The target is the DUF4377 domain-containing protein from Sphingobacteriales bacterium UPWRP_1.

Target sequence: MLLWGCNIKSIVNIEGVETVNIACFVTENGELVINDAQSYQLLFSDTANCQNYTPPVIDFNEKTLLAKRTEVNGCYAFYTRSVNADTDDKIYIYEIIIQVGTAGCDTAKQIVNYNWVTVPKVPDKYDVVFKVTYK

Starting minibinder: VPLINVDGEWLTLDEFIEFLRELERRGLRERIRVSFRNGQLTVSFPDNREFSVPLSADQTRILERALEEIERRLA

The two are predicted to dock like this:
């Protein structure tokens, strides 16, 4: 009785997800969805210490920039990142899978990552949600 | 003592530096991004995988000098 068709979710992997190295920025937000150059430039305009930093060039006509601040305590961390669309619910799901190592150092330390990625432009009807999974 | 994981293999700091030099010699250096901030080394791979490890002050100094040398070849 599996064909009965109601509420079958349509999950599609989004290709073209790319890690971006943004070394200097200021934000109070732990989750960011940036769709335009003006919002992007604000990340770099409010700090005296970022005045000499040239951020990577991003074409916001074609791309959306996503970030999720994660914090773990350990000796090292592995990150795996993917974006999927739920076309029924009209959401993009940015998932970050983190594996924290607890061996190999004398004292665990805070490991912080903003998980910056670009994706192909998120359609206007879609919201972005963030999912962090610890393995 | 192994310190840095590159695609499933654990490398010492010296082995990692040599790995980066070998990538540069083969013209493959741009396939791996290396970032160092606040004593944290981050290595990013093309398939959206990343590895982060805090480094000691001595390890930081060694790596920063090596990274500067490798990146200067672009100038």

Every structure and binding outcome here is a computer prediction, not a measurement.

## Variant 1: N5L, F51Y

Binder N5, on strand 1, rests against target F78, while binder F51, on strand 5, contacts target Y76 and F78. Is the binder predicted to bind worse after N5L and F51Y than the starting design, the current lead?

Result: Yes, far worse, so both mutations are dropped. Y51 keeps its aromatic partners, but L5 and binder W10 lose target F78, and binder N48 loses its hydrogen bonds to target T19. The changes may unsettle the wider interface.

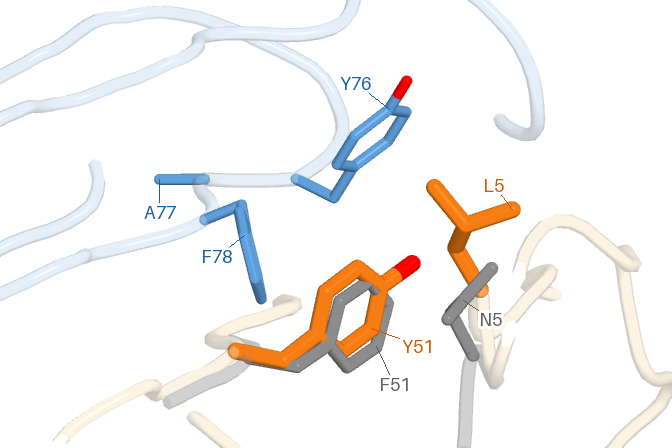
F51Y and N5L beside target Y76, A77 and F78, with old side chains gray, new ones orange and target residues blue. Dashes in these pictures mark polar contacts in a single prediction; some don't hold up in repeat predictions, and the text doesn't count them.

## Variant 2: N5P, N48D, S52A, P54D

Besides N5, three strand 5 residues change. N48 hydrogen-bonds to target V17, T19 and R81, S52 pairs backbones with target A77, and P54 lies against target K109 and I111. Are these mutations predicted to harm or help the complex?

Result: Very harmful. No reliable binding arrangement emerges. Proline can disrupt a strand, and aspartate lacks asparagine's side-chain hydrogen-bond donor, so several causes are plausible.

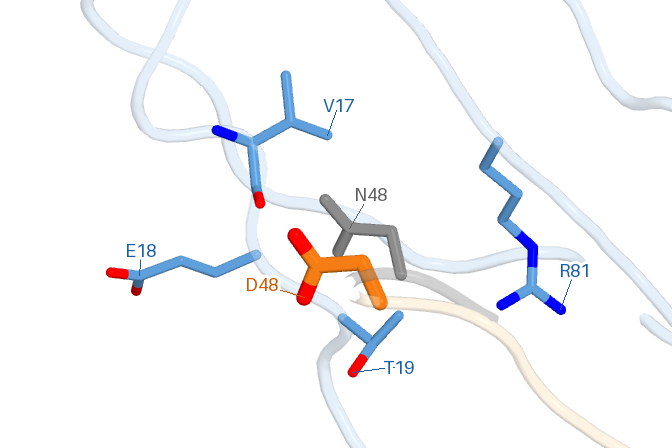
N48D near target V17, E18, T19 and R81.

## Variant 3: R33T, Q40L, E50R, L55F

Binder R33 grazes target T19, Q40 contacts target I111 and V112, and loop residue L55 has no steady partner. Binder E50 pairs backbones with target Y79, hydrogen-bonds to N113 and forms a salt bridge with R81. Is this variant a poorer predicted binder than the current lead?

Result: Yes, far poorer, and its placement is uncertain. E50R would put a positive charge beside target R81, a likely but unisolated cause.

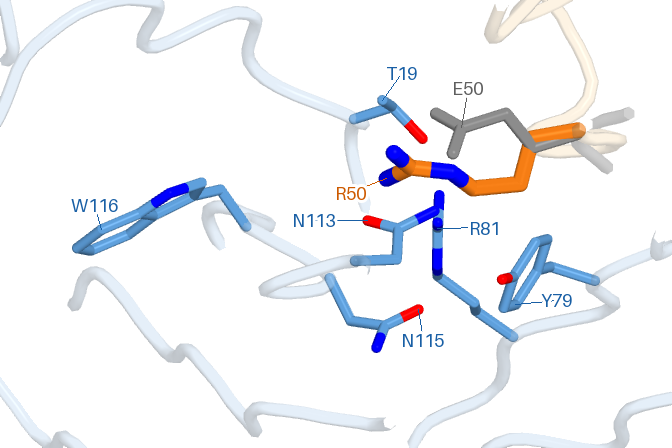
E50R, overlaid on the earlier pose, near target Y79, R81 and N113.

## Variant 4: W10L, R33L

Binder W10, on strand 2, covers target Y76 and F78, while R33, on strand 3, only brushes target T19. Is binding predicted to be worse after W10L and R33L?

Result: Yes, plainly worse. L33 reaches target N21 and contacts form elsewhere, but L10 only skims target Y76, and binder N48 loses its bonds to target T19. Leucine may be too small to replace tryptophan's broad ring.

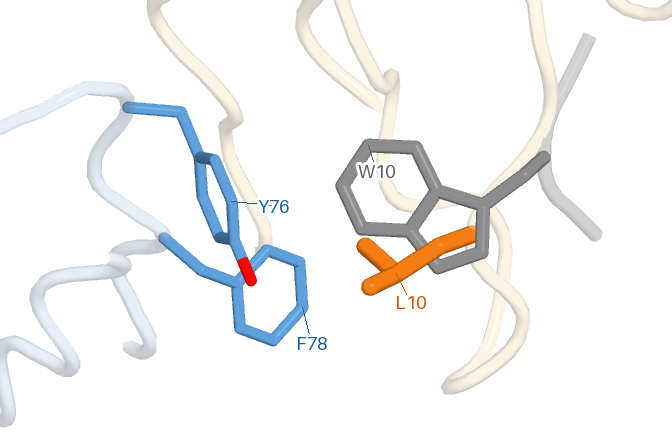
W10L beside target Y76 and F78.

## Variant 5: R37M, N48P, E50A, L55N

Binder R37 contacts target A23 and hydrogen-bonds to its backbone. N48 and E50 both engage target R81, while L55 has no regular contact. Are these mutations expected to harm or help?

Result: Very harmful, with no dependable pose. Proline cannot donate a backbone hydrogen bond and alanine cannot form a salt bridge, so strand 5 may lose its grip.

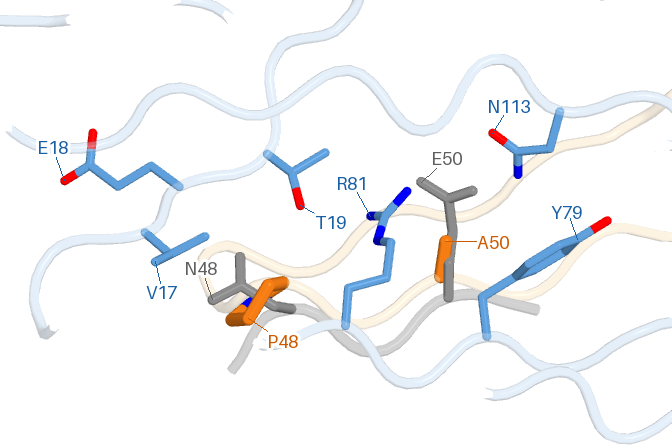
N48P and E50A near target V17, T19, Y79, R81 and N113.

## Variant 6: R37V, T60S

Binder R37, on strand 3, meets target A23, whereas T60, in helix 2, has no steady target contact. Is this variant a poorer predicted binder than the current lead?

Result: No, it is a better one and becomes the current lead, carrying both mutations forward. Neither new residue holds a steady target contact, so the contacts do not explain the gain. Valine's preference for strands might contribute.

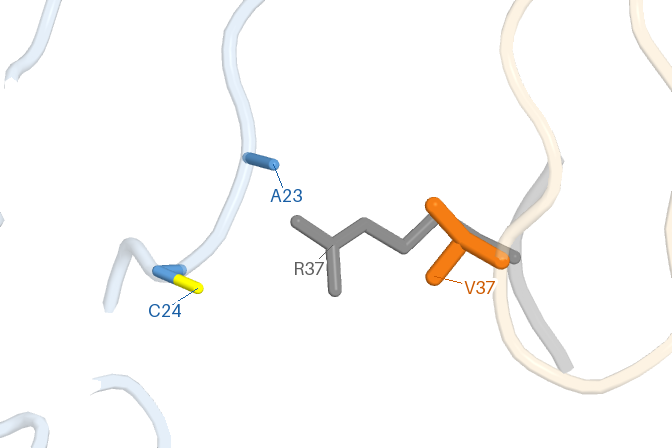
R37V near target A23 and C24.

## Variant 7: Q40L, F51L

Binder Q40, on strand 4, lies against target I111 and hydrogen-bonds to the backbone of V112. Binder F51 contacts target Y76 and F78. Is binding predicted to be worse after Q40L and F51L?

Result: Yes, far worse. L51 still reaches both rings, but L40 hardly meets its partners, and binder R33 and N48 lose hydrogen bonds to target T19. Losing glutamine's amide, phenylalanine's ring or both may loosen the fit.

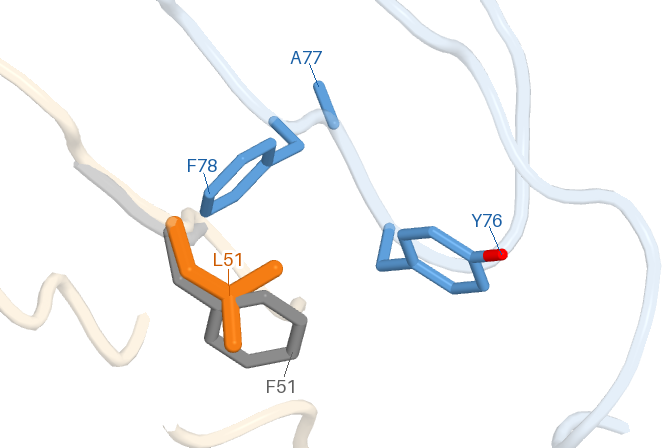
F51L beside target Y76, A77 and F78.

## Variant 8: V34L, S35L, N48M, E50R

Binder V34 and S35, on strand 3, lightly touch target N21. N48 and E50 make polar contacts around target T19 and R81. Are these mutations predicted to harm or help?

Result: Very harmful, and the complex cannot be modelled with confidence. Methionine removes the amide at 48 and arginine reverses the charge at 50, probably a poor match for this polar patch.

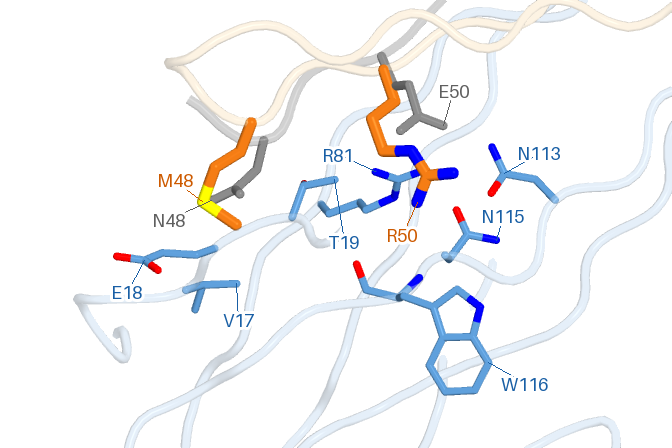
N48M and E50R, overlaid on the earlier pose, near target V17, T19, R81 and N113.

## Variant 9: W10V, Q40D, N48K, F51V

Binder W10 and F51 share target Y76 and F78, while Q40 and N48 hydrogen-bond to target V112 and T19, respectively. Is this variant a poorer predicted binder than the current lead?

Result: Yes, far poorer, with no trustworthy placement. The valines offer less surface than the rings they replace, and K48 may repel target R81.

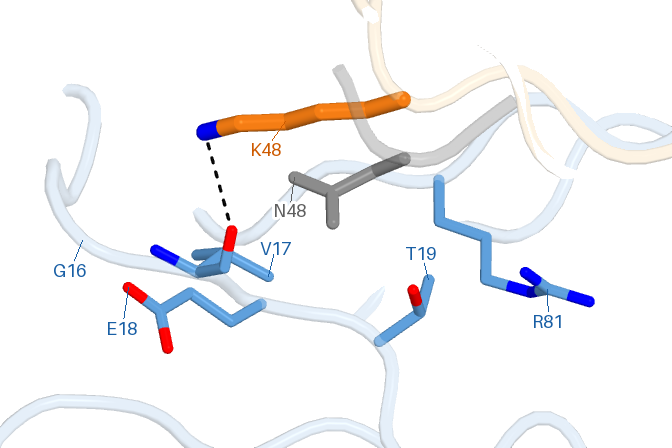
N48K near target V17, E18, T19 and R81.

## Variant 10: N5L, S56M

Binder N5 contacts target F78, and loop residue S56 grazes target K109. Is binding expected to be worse after N5L and S56M?

Result: Yes, far worse, and no clear pose is found. Both variants containing N5L fare badly, which casts suspicion on it, although it never appears alone.

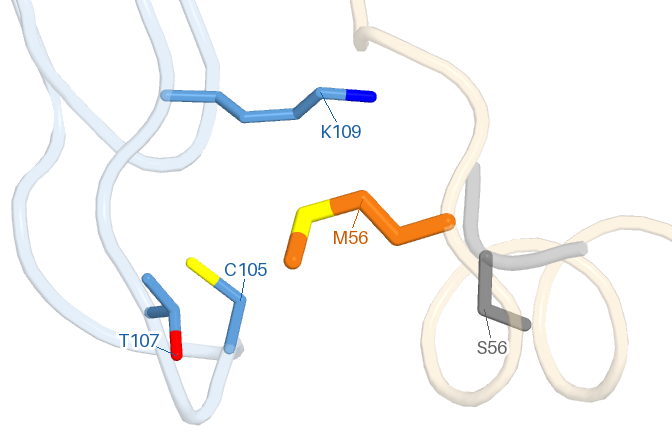
S56M near target C105, T107 and K109.

## Variant 11: V53I, R73Q

Binder V53, on strand 5, rests on target Y76, while R73, in helix 2, has no steady partner. Are these mutations predicted to harm or help?

Result: Neither; they are roughly neutral, and the lead stays. I53 still meets target Y76, and Q73 gains no contact. Isoleucine, branched and nonpolar like valine, probably does the same job.

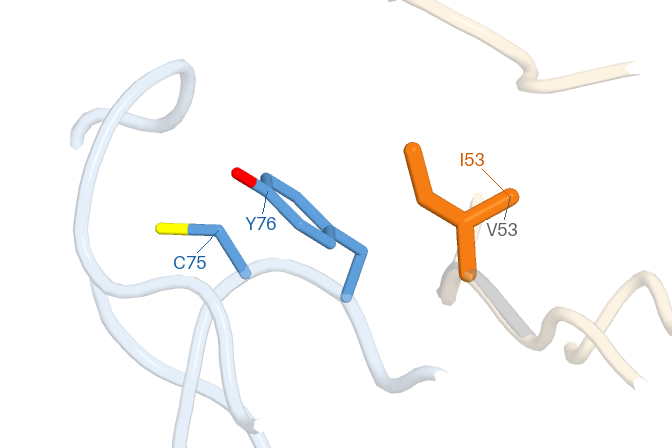
V53I beside target C75 and Y76.

## Variant 12: R49K, E50W, F51A, S56I

Binder R49 brushes target Y79 and T80, and S56 brushes target K109. E50 forms the salt bridge with target R81, and F51 contacts target Y76 and F78. Is this variant a poorer predicted binder?

Result: Yes, far poorer, with its position on the target unresolved. Removing both the acid and the neighboring ring probably strips strand 5 of important support.

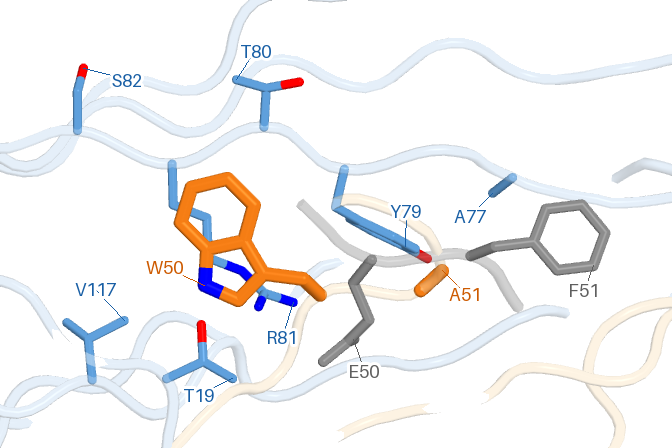
E50W and F51A, overlaid on the earlier pose, near target A77, Y79 and R81.

## Variant 13: F51Y, V53Y

Binder F51 and V53 both lean on target Y76, with F51 also reaching F78. Is binding predicted to be worse after F51Y and V53Y?

Result: Yes, plainly worse. The tyrosines keep those contacts, and binder R49 and S52 gain others. However, binder N5 and W10 lose target F78, and N48 loses a bond to target T19. Variant 1 shows similar losses, suggesting that the added hydroxyl at 51 disturbs the packing.

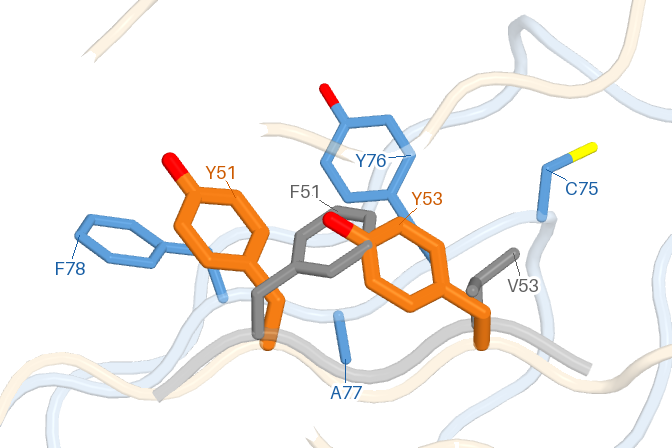
F51Y and V53Y beside target C75, Y76, A77 and F78.

## Variant 14: R33G, E50Q, F51D, L55F

In the current lead, R33 hydrogen-bonds to the backbone of target T19, and L55 grazes target K109. E50 engages target R81, and F51 meets target Y76 and F78. Are these mutations expected to harm or help?

Result: Very harmful, leaving no reliable pose. Q50 lacks the salt bridge's charge, while D51 would put a charge against aromatic rings. Either could be costly.

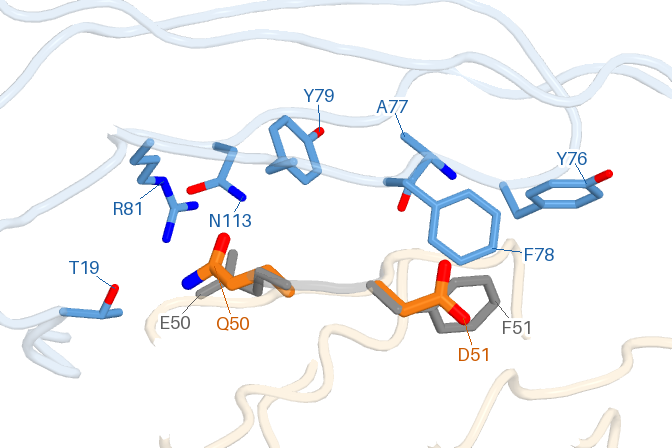
E50Q and F51D, overlaid on the earlier pose, near target Y76, F78, Y79 and R81.

## Variant 15: S52A, V53I

Binder S52 pairs backbones with target A77, and V53 contacts target Y76. Is this variant a poorer predicted binder than the current lead?

Result: No, it is about equivalent and is not kept. Both interactions survive. The bond to target A77 uses only backbone atoms, so serine's hydroxyl appears dispensable.

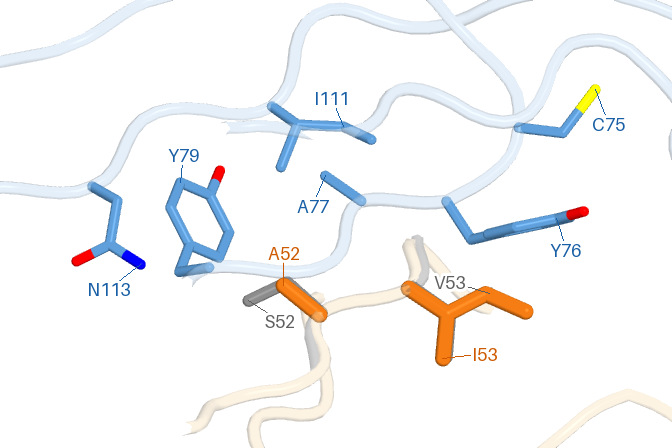
S52A and V53I near target Y76, A77, Y79 and I111.

## Variant 16: E18A, R33F, E50D, S52V

Binder E18, in helix 1, has no steady target contact, and R33 bonds to target T19. E50 engages target Y79, R81 and N113, while S52 pairs with target A77. Is binding predicted to be worse after these mutations?

Result: No, it is better, and all four enter the current lead. D50 retains the salt bridge and hydrogen bonds. V52 keeps the backbone pairing and adds packing against target Y79 and I111. F33 only brushes target N21, and A18 makes no steady contact. Added nonpolar contact with the charge preserved is a plausible explanation, though no mutation is isolated.

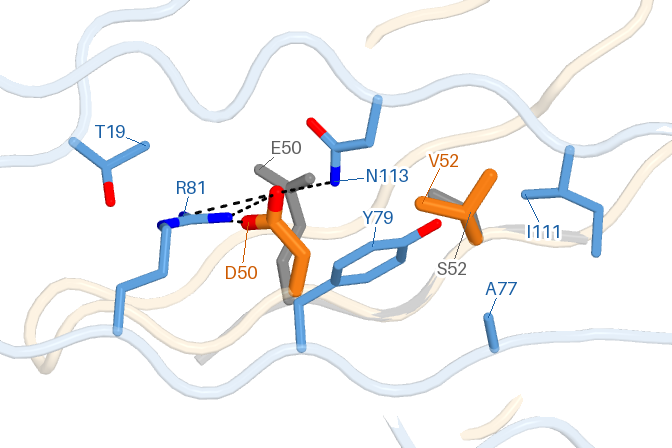
E50D and S52V near target A77, Y79, R81, I111 and N113.

## Variant 17: F51Y, P54V, L55F, S56T

Binder F51 contacts target Y76 and F78, P54 lies against target K109 and I111, and L55 and S56 skim K109. Are these mutations predicted to harm or help?

Result: Very harmful, with no convincing pose. F51Y again accompanies a loss, and replacing the rigid proline may also reshape the end of strand 5.

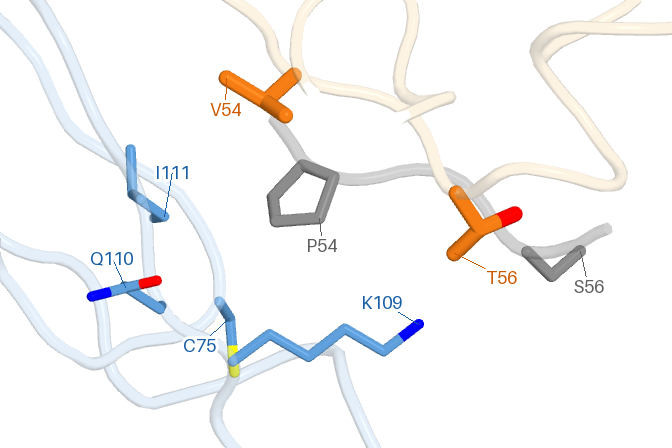
P54V and S56T, overlaid on the earlier pose, near target K109, Q110 and I111.

## What the predictions favor

The best design is variant 16, which carries E18A, R33F, R37V, E50D, S52V and T60S. It has a confidently modelled interface and is predicted to bind far better than the starting design.

Final sequence: VPLINVDGEWLTLDEFIAFLRELERRGLRERIFVSFVNGQLTVSFPDNRDFVVPLSADQSRILERALEEIERRLA

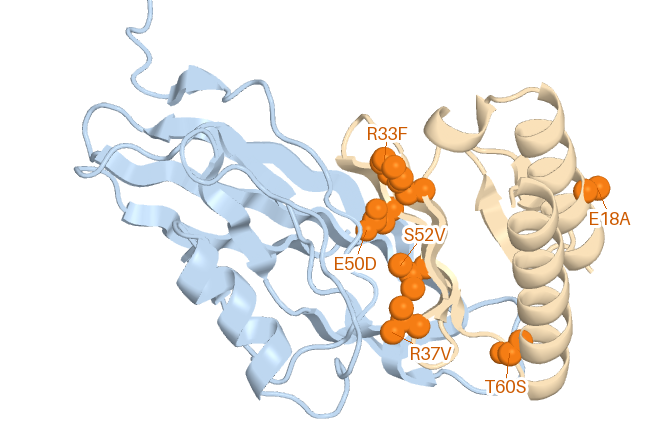
The whole final complex, with the target pale blue, the binder pale orange and side chains that differ from the start as orange spheres.

The predictions favor a binder whose strand 5 pairs backbones with target A77, Y79 and R81. Along that strand, they favor asparagine at 48 for target V17 and T19, and an acid at 50 for target R81 and N113. Next come phenylalanine at 51 for target Y76 and F78, valine at 52 for target Y79 and I111, valine or isoleucine at 53, and proline at 54.

Around the strand, the best design keeps N5 and W10 against target F78, and the amide of Q40 beside target V112. Its V37 now packs against target A23 and F25, with binder N38 also meeting F25.

The predictions disfavor replacing N5, Q40 or N48, removing or reversing the charge at 50, shrinking the rings at 10 or 51, and placing tyrosine at 51. Because every variant combines mutations, each of these preferences remains an inference.